Side-chain swaps in an antibody Fv against CusF

The target is the cation efflux system protein CusF from an unclassified Variovorax, possibly one domain of it: MAEGKVESVEPDSITISHGPVPSLKWPSMTMGFSKPDANAFAEVKPGDTVRFEFKEGGPMGYELLTVQRVQPGAKQ

The starting Fv, with heavy (HC) and light (LC) chains each numbered sequentially: VH: EVQLVESGPGLVQPSQSLSITCTVSGFDMSDGRVHWVRQSPGKGLEWLGVITLSGIEYYNAAFISRLSITKDNSKSQVFFKMNSLQPNDTAVYYCDRFDQIYMASDYWGQGTLVTVSA VL: DVLMTQSPLSLPVSLGDQASISCRSSQTRPYSNGRMYVEWYLQKPGQSPKLLIYKRYYLDYGVPDRFSGSGSGTDFTLKISRVEAEDLGVYYCFQSTRDSVTFGGGTKLEIK

A model of the two together, with the target as the first chain:
């Protein structure tokens, strides 16, 4: 599970500027993730803060598994 | 400026191993992947493999039994090893940077020619 | 295994002509979204390949807008609206899926 800000949404992918992913030893960075379906995560828009899960998508990149918008003011 | 430079042996005897070092500058390898590609007159461009940010290795199925890719992030180097070379492995070997934002190989090394004697 | 079939292998043109280069993929294992990512590269004599188009239709920066990419499913096309001398060389398509990546065989764009 990682968190980040959505930078862009394309038909095939979502670009996310995410914080560190300690389990993978990743720093904060911006990267593209493939969507599981062209219609998946339709409510996600640029500027949203999201929590998301992903997996290795092969030699070229990563695939999204889940994306949840983090609403301002939501009690944690 | 992003740069990649391949350094390899030039000439290899049949059945010997090939080792090439890709030295990168202008980007942090923790921010991207380095792909290996070769080019020969008979087969054009062939993608060979990649090591990911987390150290997972992906290889072209036709080469997986004889390839090994490793890296040293502190030295900004990626190491390519291929065993059991034959004359048809004669090619120019490239490393390239795969940009994780654009999801494409936007910078390529100049390539290093490896000749396997007949 | 996956094959990328480019056609034509050689494309002779006059300067100012429109050019069209095709790639067809035999891929059966797209990403989860049913899609493939396709790139186009140009290799001029004595040089390394240079990225022209990524994600099927986006131009890399510095690439003139006379280049365009299109396609869907397994069929992809690169077009040049008006060929200039600097466009001559060998064009390669490249596709990736979750499981594999493959270059096309190349198309040589040359003056007839």
């Amino acid at each position: 599970m990682a968190e980040g800000k959505v930078e862009s949404v394309e038909p095939d992918s979502i670009t996310i500027s995410h914080g560190p992913v300690p389990s993978l030893k990743w720093p904060s960075m911006t990267m593209g993730f493939s969507k599981p379906d062209a219609n998946a995560f339709a409510e996600v828009k640029p500027g949203d803060t999201v929590r998301f899960e992903f997996k290795e998508g092969g030699p070229m990149g990563y695939e999204l598994l889940t994306v949840q918008r983090v609403q301002p003011g939501a009690k944690q | 400026e992003v740069q990649l430079v391949e350094s390899g042996p030039g000439l290899v005897q049949p059945s010997q191993s090939l080792s090439i070092t890709c030295t990168v500058s202008g980007f942090d390898m923790s921010d991207g992947r380095v792909h290996w590609v070769r080019q020969s007159p008979g087969k054009g461009l062939e993608w060979l493999g990649v090591i990911t940010l987390s150290g997972i290795e992906y290889y072209n199925a036709a080469f997986i039994s004889r390839l090994s890719i490793t890296k040293d992030n502190s030295k900004s180097q990626v190491f390519f090893k291929m065993n059991s070379l034959q004359p048809n492995d004669t090619a120019v070997y490239y490393c390239d940077r795969f940009d994780q934002i654009y999801m494409a190989s936007d910078y390529w090394g100049q390539g290093t020619l490896v000749t396997v004697s007949a | 295994d996956v094959l990328m079939t480019q056609s034509p292998l050689s494309l002779p043109v006059s300067l100012g002509d429109q050019a069209s280069i095709s790639c067809r993929s035999s891929q059966t294992r797209p990403y989860s979204n049913g899609r493939m990512y396709v790139e186009w590269y140009l290799q001029k004599p004595g040089q390394s390949p240079k990225l022209l188009i990524y994600k099927r239709y986006y131009l890399d920066y510095g690439v003139p807008d006379r280049f365009s990419g299109s396609g869907s499913g397994t069929d992809f096309t690169l077009k040049i609206s008006r060929v200039e001398a600097e466009d001559l060389g060998v064009y390669y398509c490249f596709q990736s899926t979750r499981d594999s990546v493959t270059f096309g065989g190349g198309t040589k764009l040359e003056i007839k």

All structures and binding effects here are computed predictions, and none has been measured.

The first mutant is LC Y58→V, in CDR-L2. The starting design has no reliable placement on CusF, so the tyrosine has no known partners. For predicted binding, the swap is inconsequential. The valine version is just as hard to place, leaving no contacts to interpret, and the start remains the current lead.

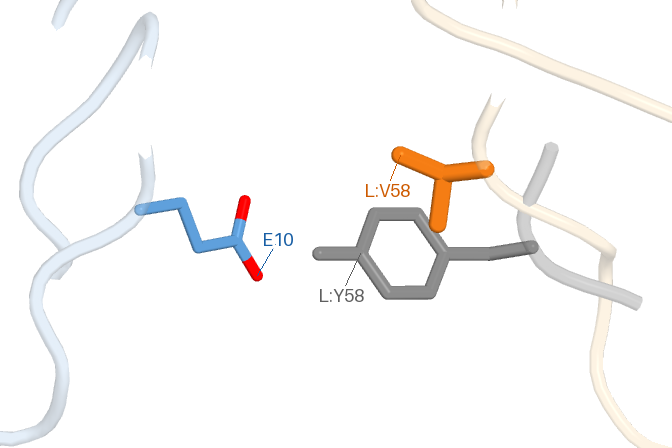
LC Y58→V near target E10, with the old side chain in gray, the new one in orange and target residues in blue. In every panel, a dashed line is a polar contact in that particular model; the text counts only contacts that most of the models share.

HC I101→R replaces a CDR-H3 isoleucine whose contacts are likewise unknown. It is worth a look, because it improves predicted binding and becomes the current lead. The Fv now settles into a definite position, with the arginine against target T30. A long, charged side chain may suit this strand surface better than a branched hydrophobic one.

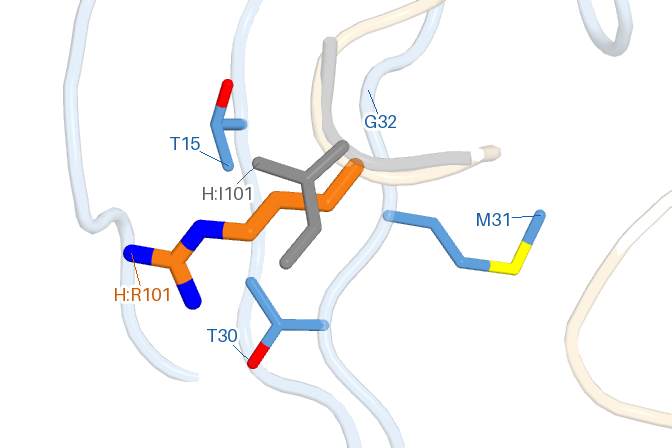
HC I101→R with target T15, T30, M31 and G32.

Next come HC L53→I, HC Q100→R and LC R56→T together. The leucine rests on target W26, the glutamine lies against M31 and hydrogen-bonds backbone to backbone with G32, and LC R56 forms a salt bridge with target D12. Predicted affinity is compromised, so the swaps are dropped. The mutant cannot be placed reliably. Losing the salt bridge or putting charge beside M31 could be responsible, but the effects cannot be separated.

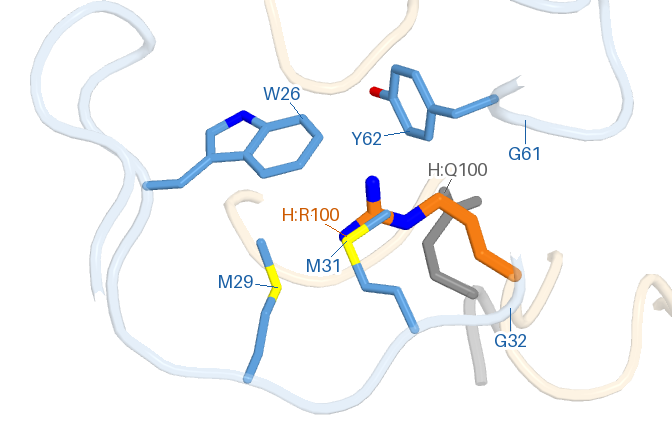
HC Q100→R, overlaid on the current lead's pose, with target W26, M29, M31, G32 and Y62.

HC S54→N changes a CDR-H2 serine that only grazes target L24, W26 and E56. All told, this mutant is predicted to bind more strongly, and it takes over as the current lead. The asparagine hydrogen-bonds to W26 and the L24 backbone, although LC R35 loses its salt bridge to target D12. The amide probably reaches partners that serine is too short to engage.

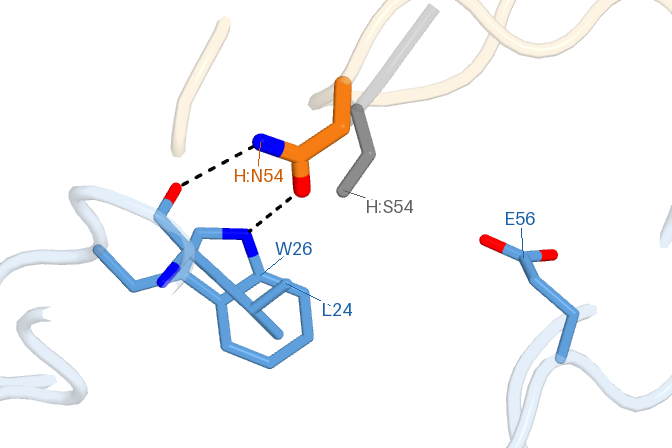
HC S54→N with target L24, W26 and E56.

LC S32→F enlarges a CDR-L1 residue that brushes target P36. The mutant shows essentially unchanged binding in the prediction and is not kept. The ring only skims target K35, P36 and D37, while HC H35 gains a hydrogen bond to the target's P59 backbone. This largely polar edge seems to offer an aromatic ring little to bury against.

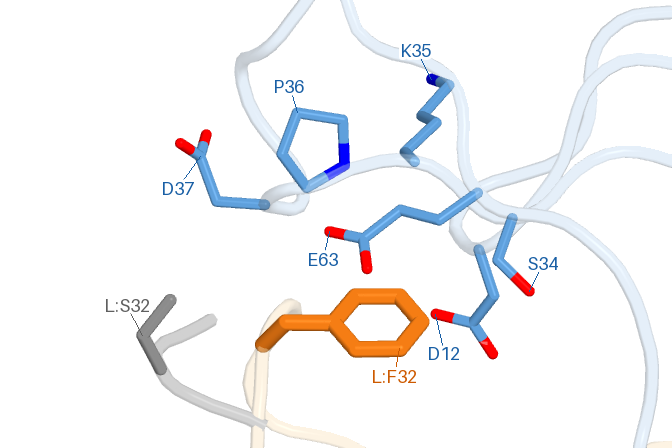
LC S32→F with target K35, P36 and D37.

HC T52→N is paired with HC R101→H. The threonine is in slight contact with target E56, and the arginine sits on T30. For predicted binding, the pair is harmful, and the current lead stands. The new asparagine hydrogen-bonds to E56 and the histidine still meets T30, but HC N54 loses its bond to the target's L24 backbone. That loss, or giving up arginine's reach and charge, may outweigh the new bond.

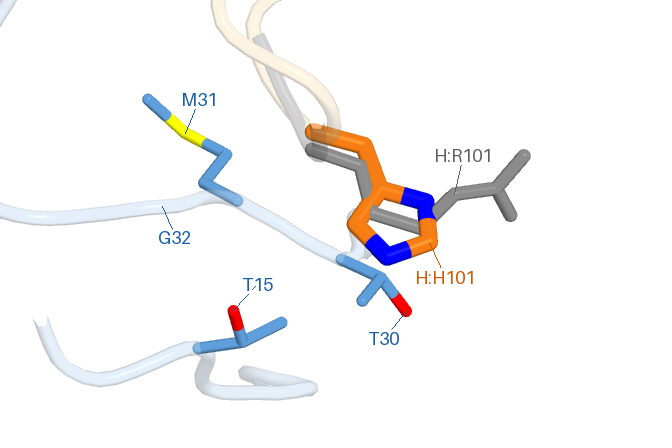
HC R101→H with target T15, T30, M31 and G32.

HC T52→N returns, now with HC L53→Y, replacing the threonine near target E56 and the leucine on W26. The combination deserves a look because it impairs predicted binding, and it is set aside. The bond to E56 forms again, but the tyrosine only grazes target L24, K25 and W26. Elsewhere, HC R33 trades its hydrogen bond with target Y62 for one with the G61 backbone, HC Q100 meets Y62, and LC Y58 bonds to target E10. Poorer packing on W26 is a plausible cause, though the asparagine, common to both weaker mutants, may contribute.

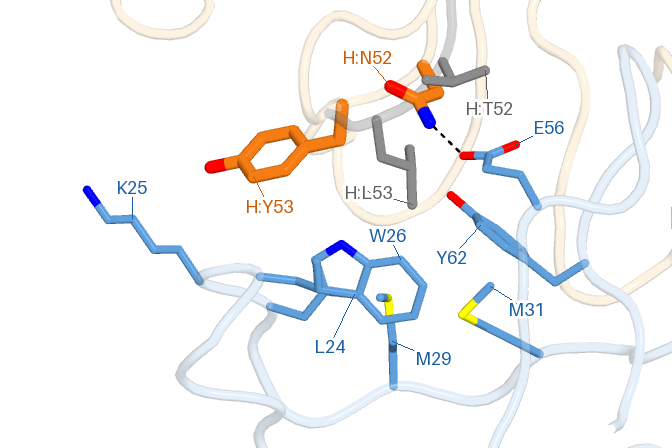
HC L53→Y and HC T52→N with target L24, K25, W26, E56 and Y62.

LC K55→H alters a CDR-L2 lysine that makes a salt bridge with target E10 and a hydrogen bond with S13. Predicted affinity is severely compromised, and the lysine stays. No dependable pose remains. Histidine is shorter and mostly neutral, so it probably cannot replace a charge pair that helps anchor the light chain.

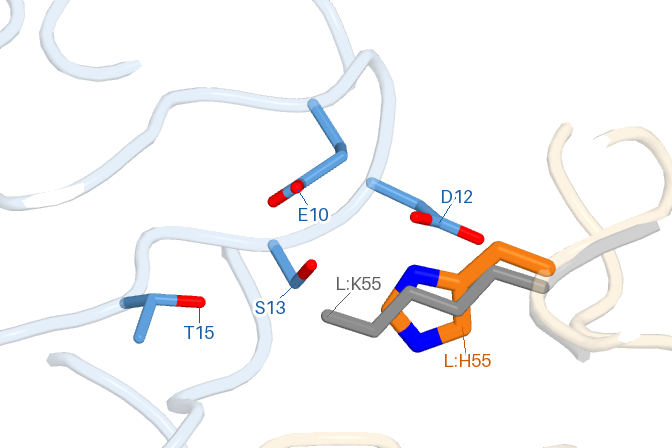
LC K55→H, overlaid on the current lead's pose, with target E10, D12, S13 and T15.

The next mutant combines HC R33→M and LC G34→R. HC R33 forms a salt bridge with target E56, hydrogen-bonds to Y62 and the G58 and P59 backbone, and lies against G61 and Y62. The glycine has no lasting contact. All told, the mutant is predicted to bind more strongly and becomes the current lead. The methionine only brushes target P59 and G61, and the new arginine finds no stable partner, but their neighbours rearrange. HC D31 meets target M29, HC H35 bonds to the P59 backbone, and HC N54 bonds to E56 while releasing L24. LC N33 leaves target D37. Removing the arginine may let the heavy chain seat better, though neither swap is tested alone.

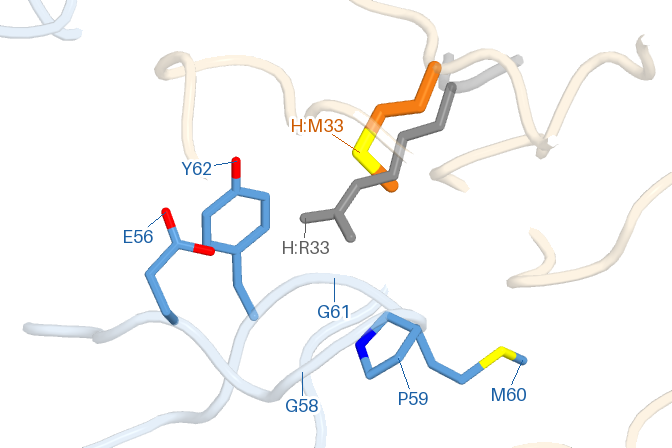
HC R33→M with target E56, G58, P59, G61 and Y62.

HC N54→K replaces the asparagine, which now hydrogen-bonds to target E56 and Y62 and rests against the latter. The mutant shows much poorer predicted binding and is discarded. It has no reliable placement. Although E56 offers an opposite charge, lysine is probably too long here, and it cannot both donate and accept hydrogen bonds as an amide does.

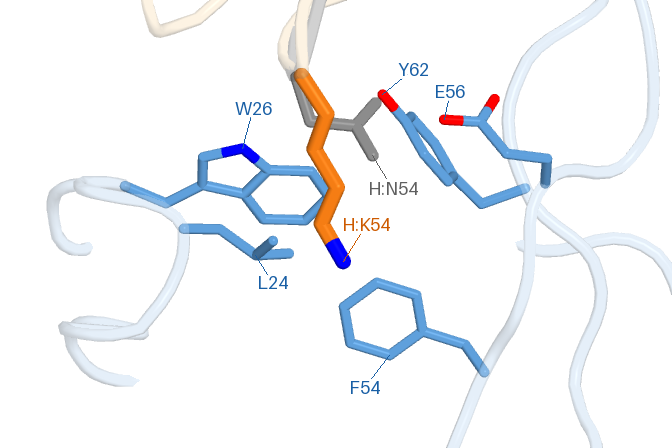
HC N54→K, overlaid on the current lead's pose, with target L24, W26, E56 and Y62.

HC S30→N changes a CDR-H1 serine in faint contact with target P27 and M29. For predicted binding, this makes little difference, and the serine is retained. The asparagine does lean on P27, but such a peripheral contact apparently adds little.

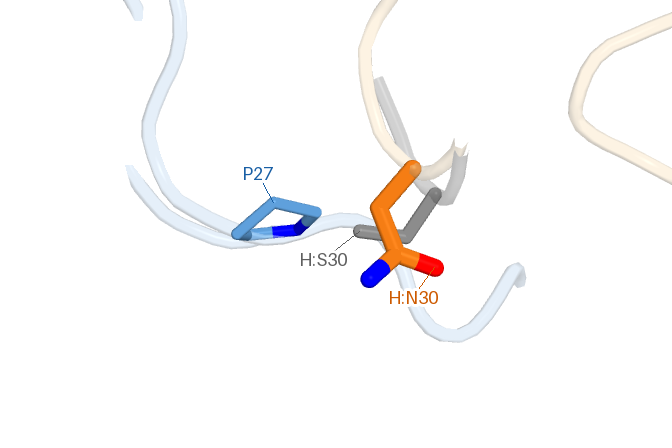
HC S30→N beside target P27.

HC Q100→M arrives with LC D99→E and LC S100→T. The glutamine lies on target M31 and pairs its backbone with G32, while neither CDR-L3 residue holds a contact. This set merits a look because it improves predicted binding, and all three swaps enter the current lead. The methionine keeps the glutamine's contacts and adds packing on target Y62, though HC D31 leaves M29. The new LC residues remain out of contact. A flexible nonpolar chain should suit M31 and Y62, making methionine the likeliest contributor, although it is not isolated.

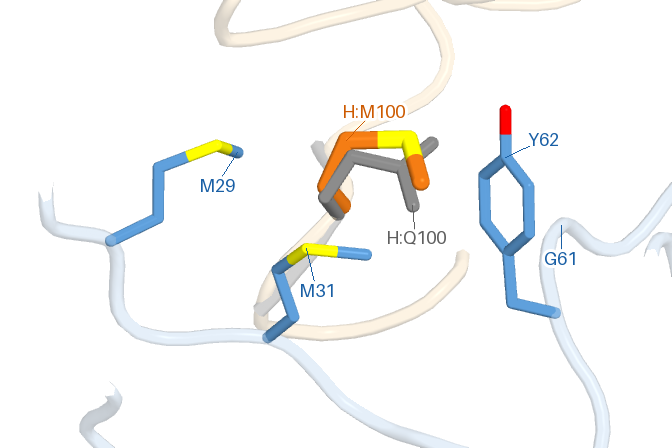
HC Q100→M with target M29, M31, G61 and Y62.

HC N54→Y is tried with LC S32→N and LC N33→A. Here HC N54 rests on target W26 and hydrogen-bonds to W26 and Y62, while the two LC residues have no persistent partners. Predicted affinity is heavily compromised, so the current lead is kept. The tyrosine lies against target L24, W26, E56 and Y62 and keeps a backbone bond to Y62, but the side-chain hydrogen bonds vanish. HC D31 regains target M29, and the LC positions still touch nothing consistently. Bulk seems a poor substitute for the amide's bonds, though the LC swaps could also matter.

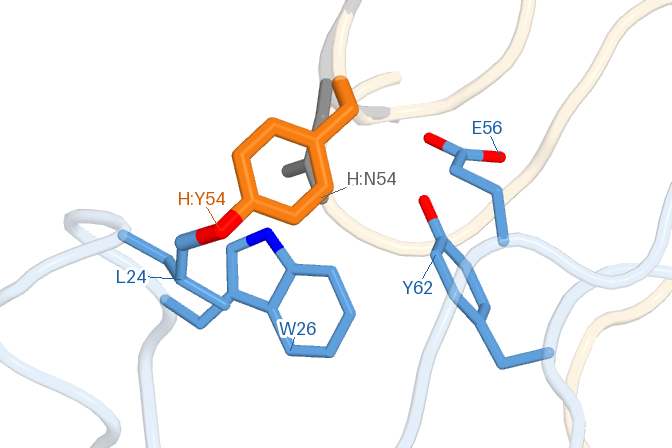
HC N54→Y with target L24, W26, E56 and Y62.

HC F98→Q replaces a CDR-H3 ring that presses on target M60. All told, the mutant is predicted to bind more weakly and is not adopted. The glutamine still touches M60 and bonds to its backbone, and LC F94 and LC V101 also meet M60. However, HC M103 loses target M60, HC H35 its bond to P59, and HC N54 its packing on W26. The ring probably both covers M60 and holds the surrounding loops in place.

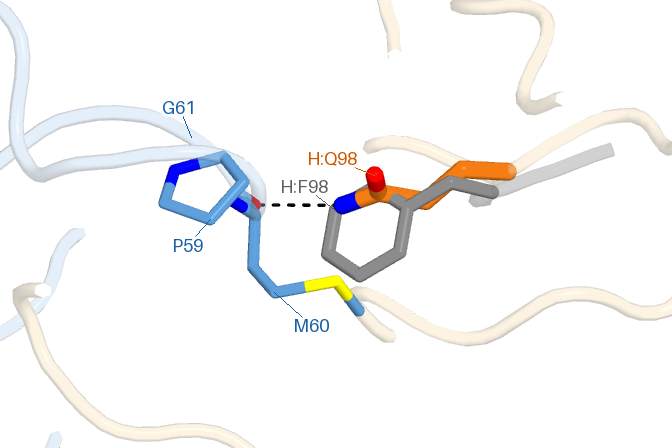
HC F98→Q with target P59, M60 and G61.

HC D31→Q changes a CDR-H1 aspartate that just reaches target M29. The mutant shows about the same predicted binding and is not carried forward. Glutamine makes fuller contact with M29, but that contact has come and gone in both stronger and weaker mutants, and seems to matter little.

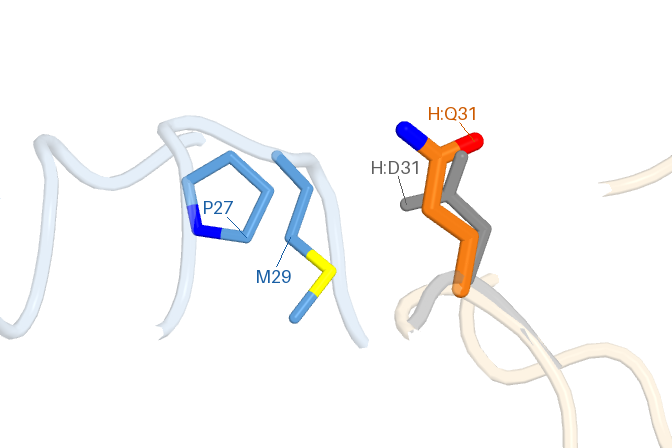
HC D31→Q with target P27 and M29.

The best design overall carries HC R33→M, S54→N, Q100→M and I101→R, plus LC G34→R, D99→E and S100→T. It has a confidently modelled interface and is predicted to bind far better than the start.

Its sequence is: VH: EVQLVESGPGLVQPSQSLSITCTVSGFDMSDGMVHWVRQSPGKGLEWLGVITLNGIEYYNAAFISRLSITKDNSKSQVFFKMNSLQPNDTAVYYCDRFDMRYMASDYWGQGTLVTVSA VL: DVLMTQSPLSLPVSLGDQASISCRSSQTRPYSNRRMYVEWYLQKPGQSPKLLIYKRYYLDYGVPDRFSGSGSGTDFTLKISRVEAEDLGVYYCFQSTRETVTFGGGTKLEIK

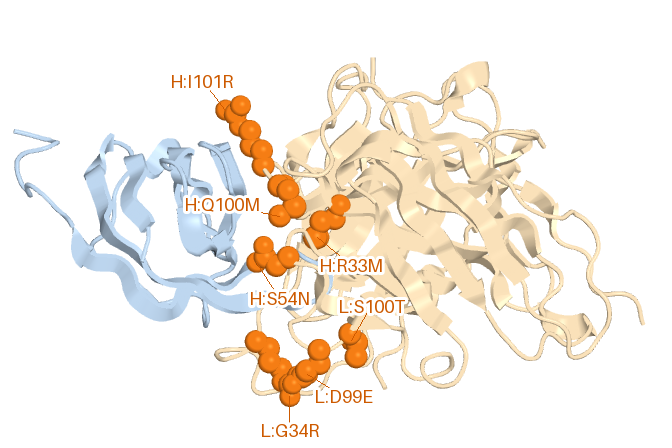
The final complex, with CusF in pale blue, the Fv in pale orange and side chains that differ from the start as orange spheres.

The predictions favor a largely nonpolar grip on the target's P59–Y62 loop. Target M60 is covered by HC F98, HC M103, LC Y37 and LC S96, and P59 by HC H35, HC W47 and LC V101. An aromatic ring suits HC 98, and methionine at HC 100 spans target M31 and Y62 while its backbone pairs with G32. Beside target W26 and Y62, the preference is for leucine at HC 53 and a compact, hydrogen-bonding amide at HC 54, with HC T52 bonding to nearby target E56.

Around this core, the models favor long, positive side chains facing the target's glutamates: LC K55 at E10, HC R101 at E7, and LC R35 and LC R98 at E63. They disfavor histidine at LC 55, glutamine at HC 98, and lysine or probably tyrosine at HC 54. Extra contact at the rim, through HC 30, HC 31 or LC 32, brings little predicted gain, and a new hydrogen bond may not repay disturbing its neighbours.